Reading mutations in a minibinder against an integrase DNA-binding domain

The starting design is a 77-residue, three-helix minibinder modelled against an integrase DNA-binding domain-containing protein from Acidobacteriaceae. Its second helix runs across the middle of the site, its first meets the target's C-terminal end, and its third rests on the target's strands. All structures and changes in binding here come from computer modelling, with nothing measured.

Target sequence: MELTIKEIENAKPRDKRYKMADGGGVCLLISPSGAKLWVWRYRIGGAEKNMAFGEYLLVTLKEARELHFAARKTLDSGIDPMAELPNAFLS

Starting binder sequence: MSEEEEMYLRLYSSLRDEFEEMSKDKGYTEDEKLDVLYIVSYLIRKLIRRGKSYDEIYRIVLEKMKRAMRLVRLIDE

Backbone model:
Amino acid sequence: MELTIKEIENAKPRDKRYKMADGGGVCLLISPSGAKLWVWRYRIGGAEKNMAFGEYLLVTLKEARELHFAARKTLDSGIDPMAELPNAFLS
Amino acid sequence: MSEEEEMYLRLYSSLRDEFEEMSKDKGYTEDEKLDVLYIVSYLIRKLIRRGKSYDEIYRIVLEKMKRAMRLVRLIDE
């Protein structure tokens, strides 16, 4: 079930960090301090890995989905997107 | 190489060097380090597109990098 902006903005911190799913393994991690971090859970070589896209508002919902799409293409090509530093300019 | 590409490489190199010093001997995993650097790289590119100066981008990204260093440790808790 995909997140809405309203759901993201209404999310409140709890005593422990928790996650809200957007789909495709993308989640918004809510810290006890109220920080909101985009995280993507994926599998490669039988291992489960996590990759951070950045903090909400610095990375909007639309941007998180765009980053997910790009990282998914890298993964589908057989390359771990974490193994490629995202420092290539204008790829 | 474009002016924006040169500015990106200089900013990324400078902030990566600062991150390596700040994270030294602090127990960061390789995955956590890569997460921080990915966030840094994306933010630099975004702020360059907004027309911000080198010094302003460095200050903003350094602050957000320090914040990311705290947050990435929560991913697997």

Each mutant is made from the best design so far and compared with it. Mutations are always in the binder.

Binder Asp31 forms a salt bridge with target Lys49 and lies against Met82. What does Asp31Glu do?

Prediction: Affinity is essentially unchanged, and Asp31 stays. The longer glutamate only grazes both partners, while binder Leu71 and Ile75 gain contacts, which may compensate.

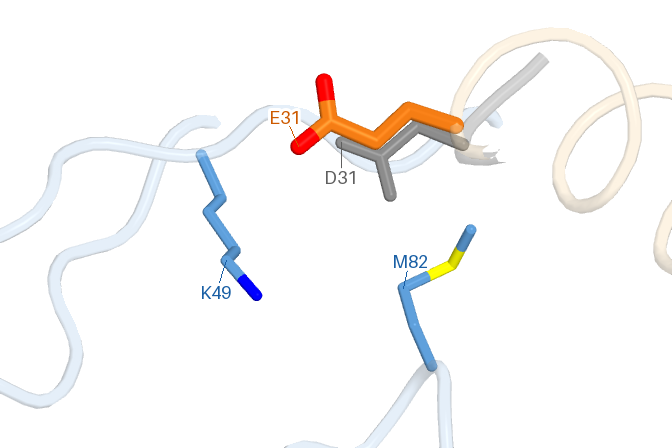
Asp31Glu near target Lys49 and Met82, with the old side chain gray, the new one orange and target residues blue. Each close-up shows one of several predicted models, with close polar atoms joined by dashes; the text goes by what most predictions agree on, which may be fewer bonds.

Binder Lys46 pairs with target Glu63 and hydrogen-bonds to the Leu58 backbone. How does Lys46Leu fare?

Prediction: It is computed to be unfavorable. Leucine rests on target Leu58 but can form neither polar bond, and new packing elsewhere apparently cannot repay the loss.

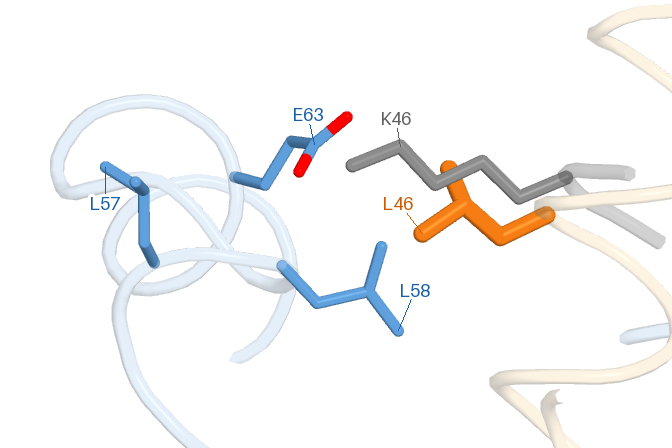
Lys46Leu with target Leu57, Leu58 and Glu63.

Binder Asp35 hydrogen-bonds to the target's Ala52 backbone, Leu71 touches target Ala35 and Glu55, Leu74 touches Leu29 and Ser31, and the backbones of Leu74 and Glu77 bond to Arg17. What follows from Asp35Val, Leu71Asn, Leu74Ala and Glu77Asp together?

Prediction: The mutant comes out far behind in the prediction, with no reliable binding arrangement. Losing a hydrogen bond and both leucines could explain this, but no single mutation can be blamed.

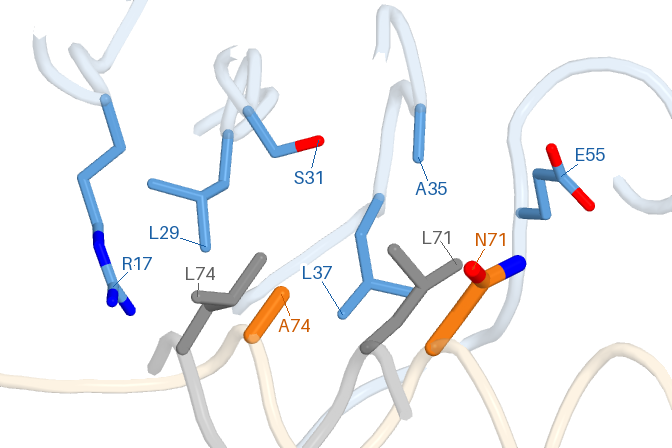
Leu71Asn and Leu74Ala with target Arg17, Leu29, Ser31, Ala35, Leu37 and Glu55.

What about Asp31Ser, Tyr38Ser, Arg67Gln and Ile75Met? Binder Asp31 and Arg67 pair with target Lys49 and Glu55, Tyr38 sits among target Met51, Phe53, Leu67 and Pro86, and Ile75 meets target Leu37, Val39 and Asn50.

Prediction: Predicted affinity decreases sharply, and the binder's placement becomes uncertain. Serine would leave Tyr38's hydrophobic niche empty, a plausible cause, though the salt bridges go too.

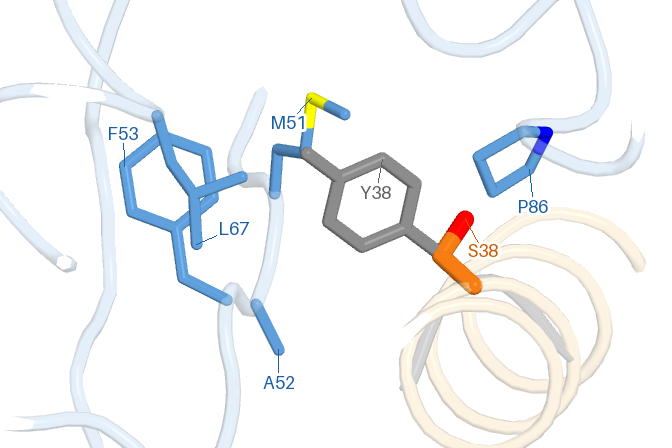
Tyr38Ser overlaid on the earlier pose, with target Met51, Ala52, Phe53, Leu67 and Pro86.

Binder Ser2 has no lasting contact, Tyr8 bonds to the target's Pro86 backbone and touches Phe89, and Leu71 and Leu74 lie on the target's strands. How do Ser2Gln, Tyr8Phe, Leu71Lys and Leu74Phe fare together?

Prediction: They are strongly disfavored by the calculation, which finds no dependable docking. A charge and a bulky ring may fit poorly where the leucines sat, but neither is tested alone.

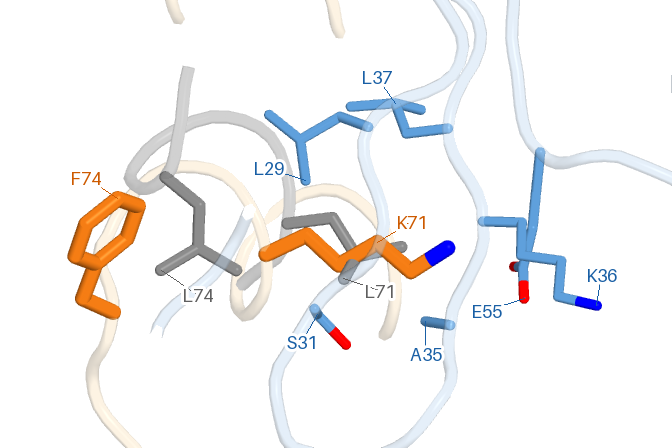
Leu71Lys and Leu74Phe overlaid on the earlier pose, with target Leu29, Ser31, Ala35, Lys36, Leu37 and Glu55.

Binder Ser41 touches target Pro86 and hydrogen-bonds to its backbone. What happens with Ser41Gly?

Prediction: The mutant is predicted to bind more tightly and becomes the best design so far. Glycine merely brushes target Phe89, but binder Tyr8 gains packing on Pro86 and Leu90, and Leu9 reaches Pro86. Removing the side chain probably lets the target's end settle against the first helix, outweighing the lost bond.

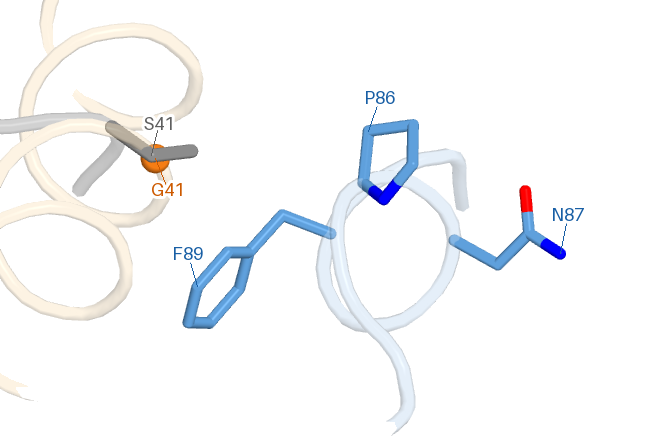
Ser41Gly with target Pro86, Asn87 and Phe89.

Binder Tyr8 now lies against target Pro86, Phe89 and Leu90, still bonded to the Pro86 backbone. What is the effect of Tyr8Phe?

Prediction: The calculation shows little difference, so tyrosine remains. Phenylalanine loses the hydrogen bond but keeps the packing, suggesting that the ring matters more than the hydroxyl.

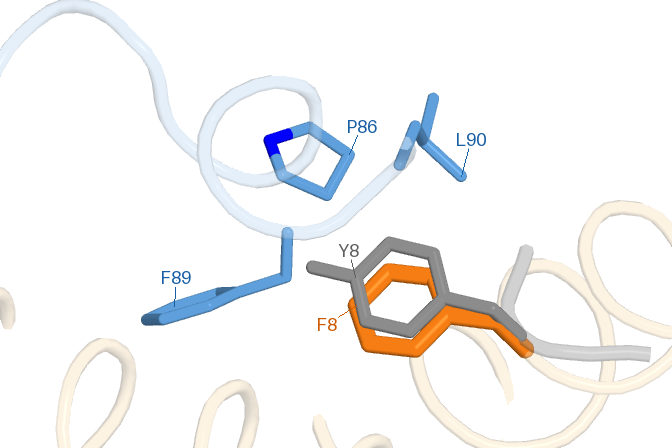
Tyr8Phe with target Pro86, Phe89 and Leu90.

Binder Leu9 touches target Pro86 and Leu90. Where does Leu9Phe land?

Prediction: It is predicted to bind much more weakly. Phenylalanine keeps only Leu90, while binder Tyr8 stops packing on Pro86 and Glu5 leaves Leu90. The larger ring seems to disturb this close-fitting corner.

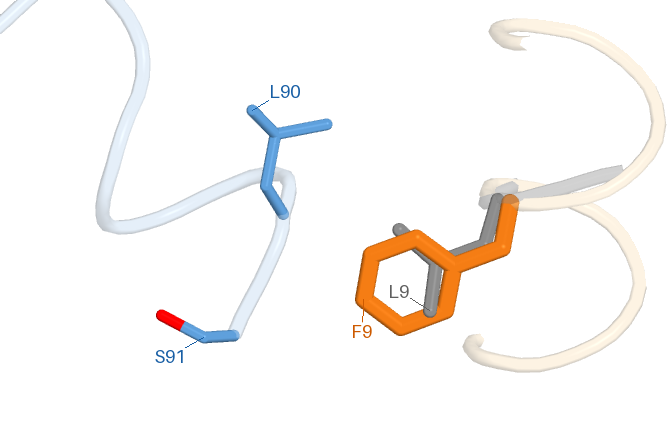
Leu9Phe with target Leu90 and Ser91, the earlier binder overlaid on the new pose.

Binder Asp35 bonds to target Ala52, Tyr38 fills the hydrophobic patch around Met51 and Phe53, Arg67 pairs with Glu55, and Leu74 touches Leu29. What comes of Asp35Ile, Tyr38Asp, Arg67Trp and Leu74His?

Prediction: The combination is computed to be highly unfavorable, and no trustworthy complex emerges. Burying aspartate among nonpolar residues is likely costly, although the other mutations may contribute.

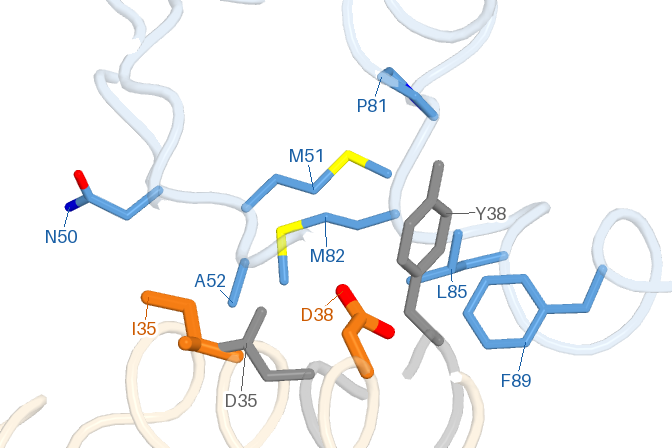
Tyr38Asp and Asp35Ile with target Asn50, Met51, Ala52, Pro81, Met82, Leu85 and Phe89.

Binder Asp35 lies on target Met51 and Ala52, bonding to the latter's backbone, and Arg45 leans on Phe89. How do Asp35Asn and Arg45Lys compare?

Prediction: Predicted affinity increases, and both are carried forward. Asn35 bonds to the backbones of target Asn50 and Ala52, while Lys45 keeps the Phe89 contact. An amide both donates and accepts hydrogen bonds, which may suit an exposed strand edge, but the mutations are not tested separately.

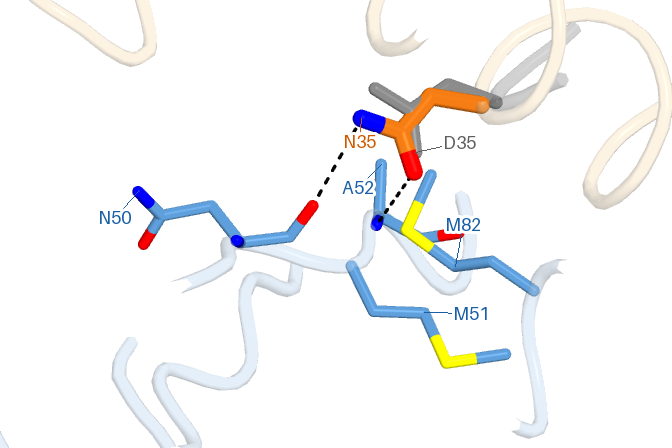
Asp35Asn with target Asn50, Met51, Ala52 and Met82.

Binder Asp31 pairs with target Lys49, and both it and Leu34 touch Met82. What do Asp31Glu and Leu34Lys do together?

Prediction: Computed binding stays about level, and neither is adopted. Glu31 trades the salt bridge for a bond to the target's Asn50 backbone, while Lys34 lies along Met82 and Leu85. Lysine's long carbon chain can apparently stand in for leucine.

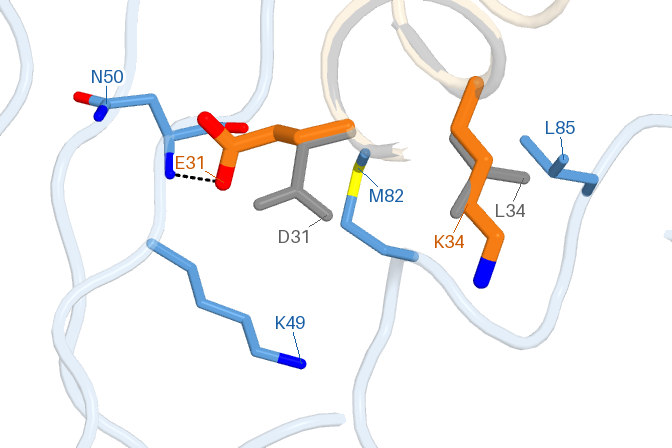
Asp31Glu and Leu34Lys with target Lys49, Asn50, Met82 and Leu85.

Binder Leu37 skims target Leu85, while Ile75 nestles against target Leu37, Val39 and Asn50. What results from Leu37Tyr with Ile75Tyr?

Prediction: This pair falls far behind in the prediction. Binder Tyr37 finds no lasting partner, Tyr75 exchanges target Leu37 for Leu29, and the first helix loses contacts with Pro86 and Leu90. The added bulk may shift the binder, though either ring could be responsible.

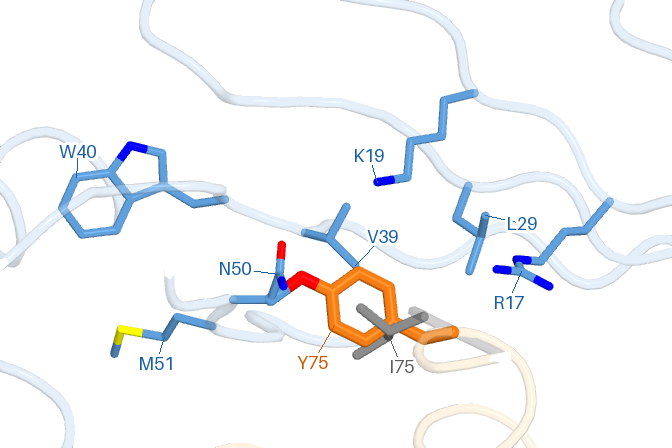
Ile75Tyr with target Arg17, Lys19, Leu29, Val39, Trp40, Asn50 and Met51.

Binder Glu5 rests against target Leu90. How does Glu5Ser fare?

Prediction: Predicted affinity hardly moves, and Glu5 stays. Serine scarcely reaches Leu90, so that contact seems to contribute little.

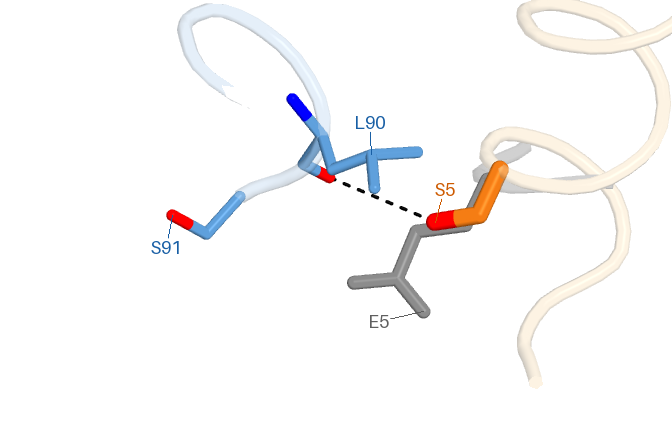
Glu5Ser with target Leu90 and Ser91.

Binder Glu5 touches target Leu90, Leu34 touches Met82, Lys64 touches Leu58, and Glu77 meets Arg17. What follows from Glu5Asp, Leu34Lys, Lys64Ala and Glu77Gln?

Prediction: The set is favored by the calculation and becomes the best design so far. Asp5 hydrogen-bonds to the side chain and backbone of target Ser91, and binder Lys45 gains bonds to Ser91 and the Phe89 backbone. Lys34 keeps Met82, Gln77 keeps its backbone bond to Arg17, and Ala64 nearly loses Leu58. The new bonds plausibly help, but the credit belongs to the group.

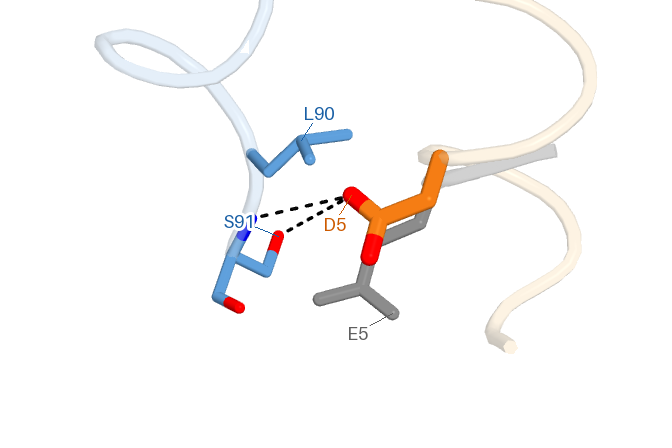
Glu5Asp with target Leu90 and Ser91.

Binder Ile39 covers target Ala52 and Gly54. What does Ile39Asp do?

Prediction: The mutant is predicted to bind more weakly. Aspartate only grazes target Phe53, Gly54 and Glu55. It probably sacrifices nonpolar packing while bringing a negative charge near Glu55.

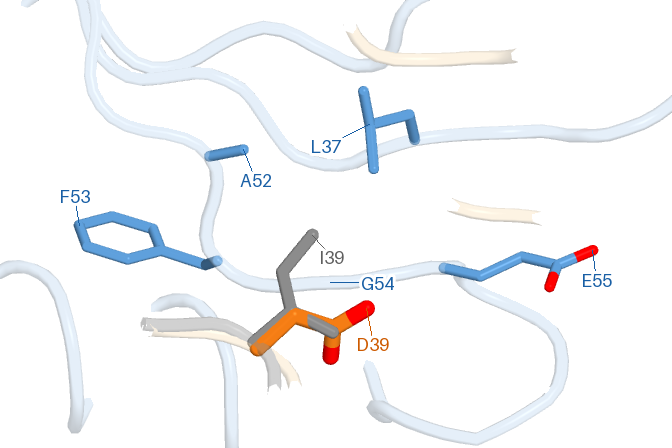
Ile39Asp with target Leu37, Ala52, Phe53, Gly54 and Glu55.

Binder Asp31 and Arg50 pair with target Lys49 and Glu63, Gly41 brushes Phe89, and Leu71 touches target Ala35, Leu37 and Glu55. How do Asp31Glu, Gly41Ser, Arg50Thr and Leu71Phe fare?

Prediction: They are computed to be unfavorable. Phe71 additionally reaches target Ser31 and Lys36, but both salt bridges disappear, binder Asp5 loses its bonds to Ser91, and Tyr8 stops packing on Pro86. Restoring Ser41 may undo the earlier gain, though its share is not isolated.

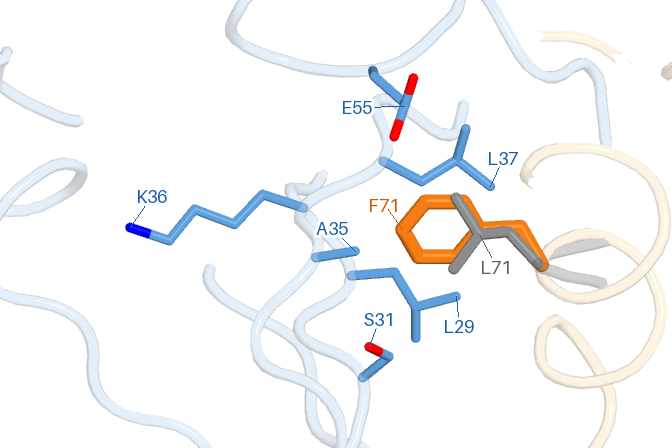
Leu71Phe with target Leu29, Ser31, Ala35, Lys36, Leu37 and Glu55.

The best design overall carries Glu5Asp, Leu34Lys, Asp35Asn, Ser41Gly, Arg45Lys, Lys64Ala and Glu77Gln. It is predicted to bind far more tightly than the starting design, with a confidently modelled interface.

Final binder sequence: MSEEDEMYLRLYSSLRDEFEEMSKDKGYTEDEKKNVLYIVGYLIKKLIRRGKSYDEIYRIVLEAMKRAMRLVRLIDQ

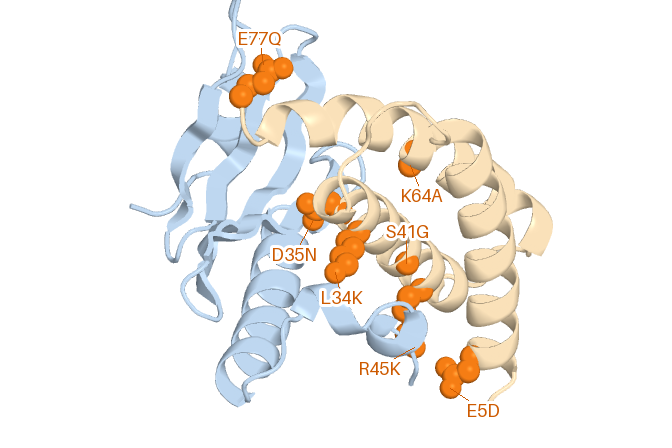
The final complex, with the target pale blue, the binder pale orange and side chains that differ from the start as orange spheres.

Against this target, the predictions favor a hydrophobic center, with binder Tyr38 on target Met51 and Phe53 and Ile39 over Ala52 and Gly54. Near target Pro86 and Leu90, they favor an aromatic ring at binder position 8, leucine at 9 and glycine at 41 to leave room. Around this, they favor binder Lys46 beside target Glu63 and, with credit shared among mutations, Asn35 at the strand edge and Asp5 and Lys45 beside Ser91. Binder positions 31 and 34 appear tolerant.

The calculations disfavor a ring at binder position 9, an acid at 39 and leucine at 46. Every mutant replacing binder Tyr38, Arg67, Leu71, Leu74 or Ile75 also falls behind, though always with other mutations present, so the predictions tentatively favor keeping that central ring, the salt bridge to target Glu55 and aliphatic side chains against the target's strands.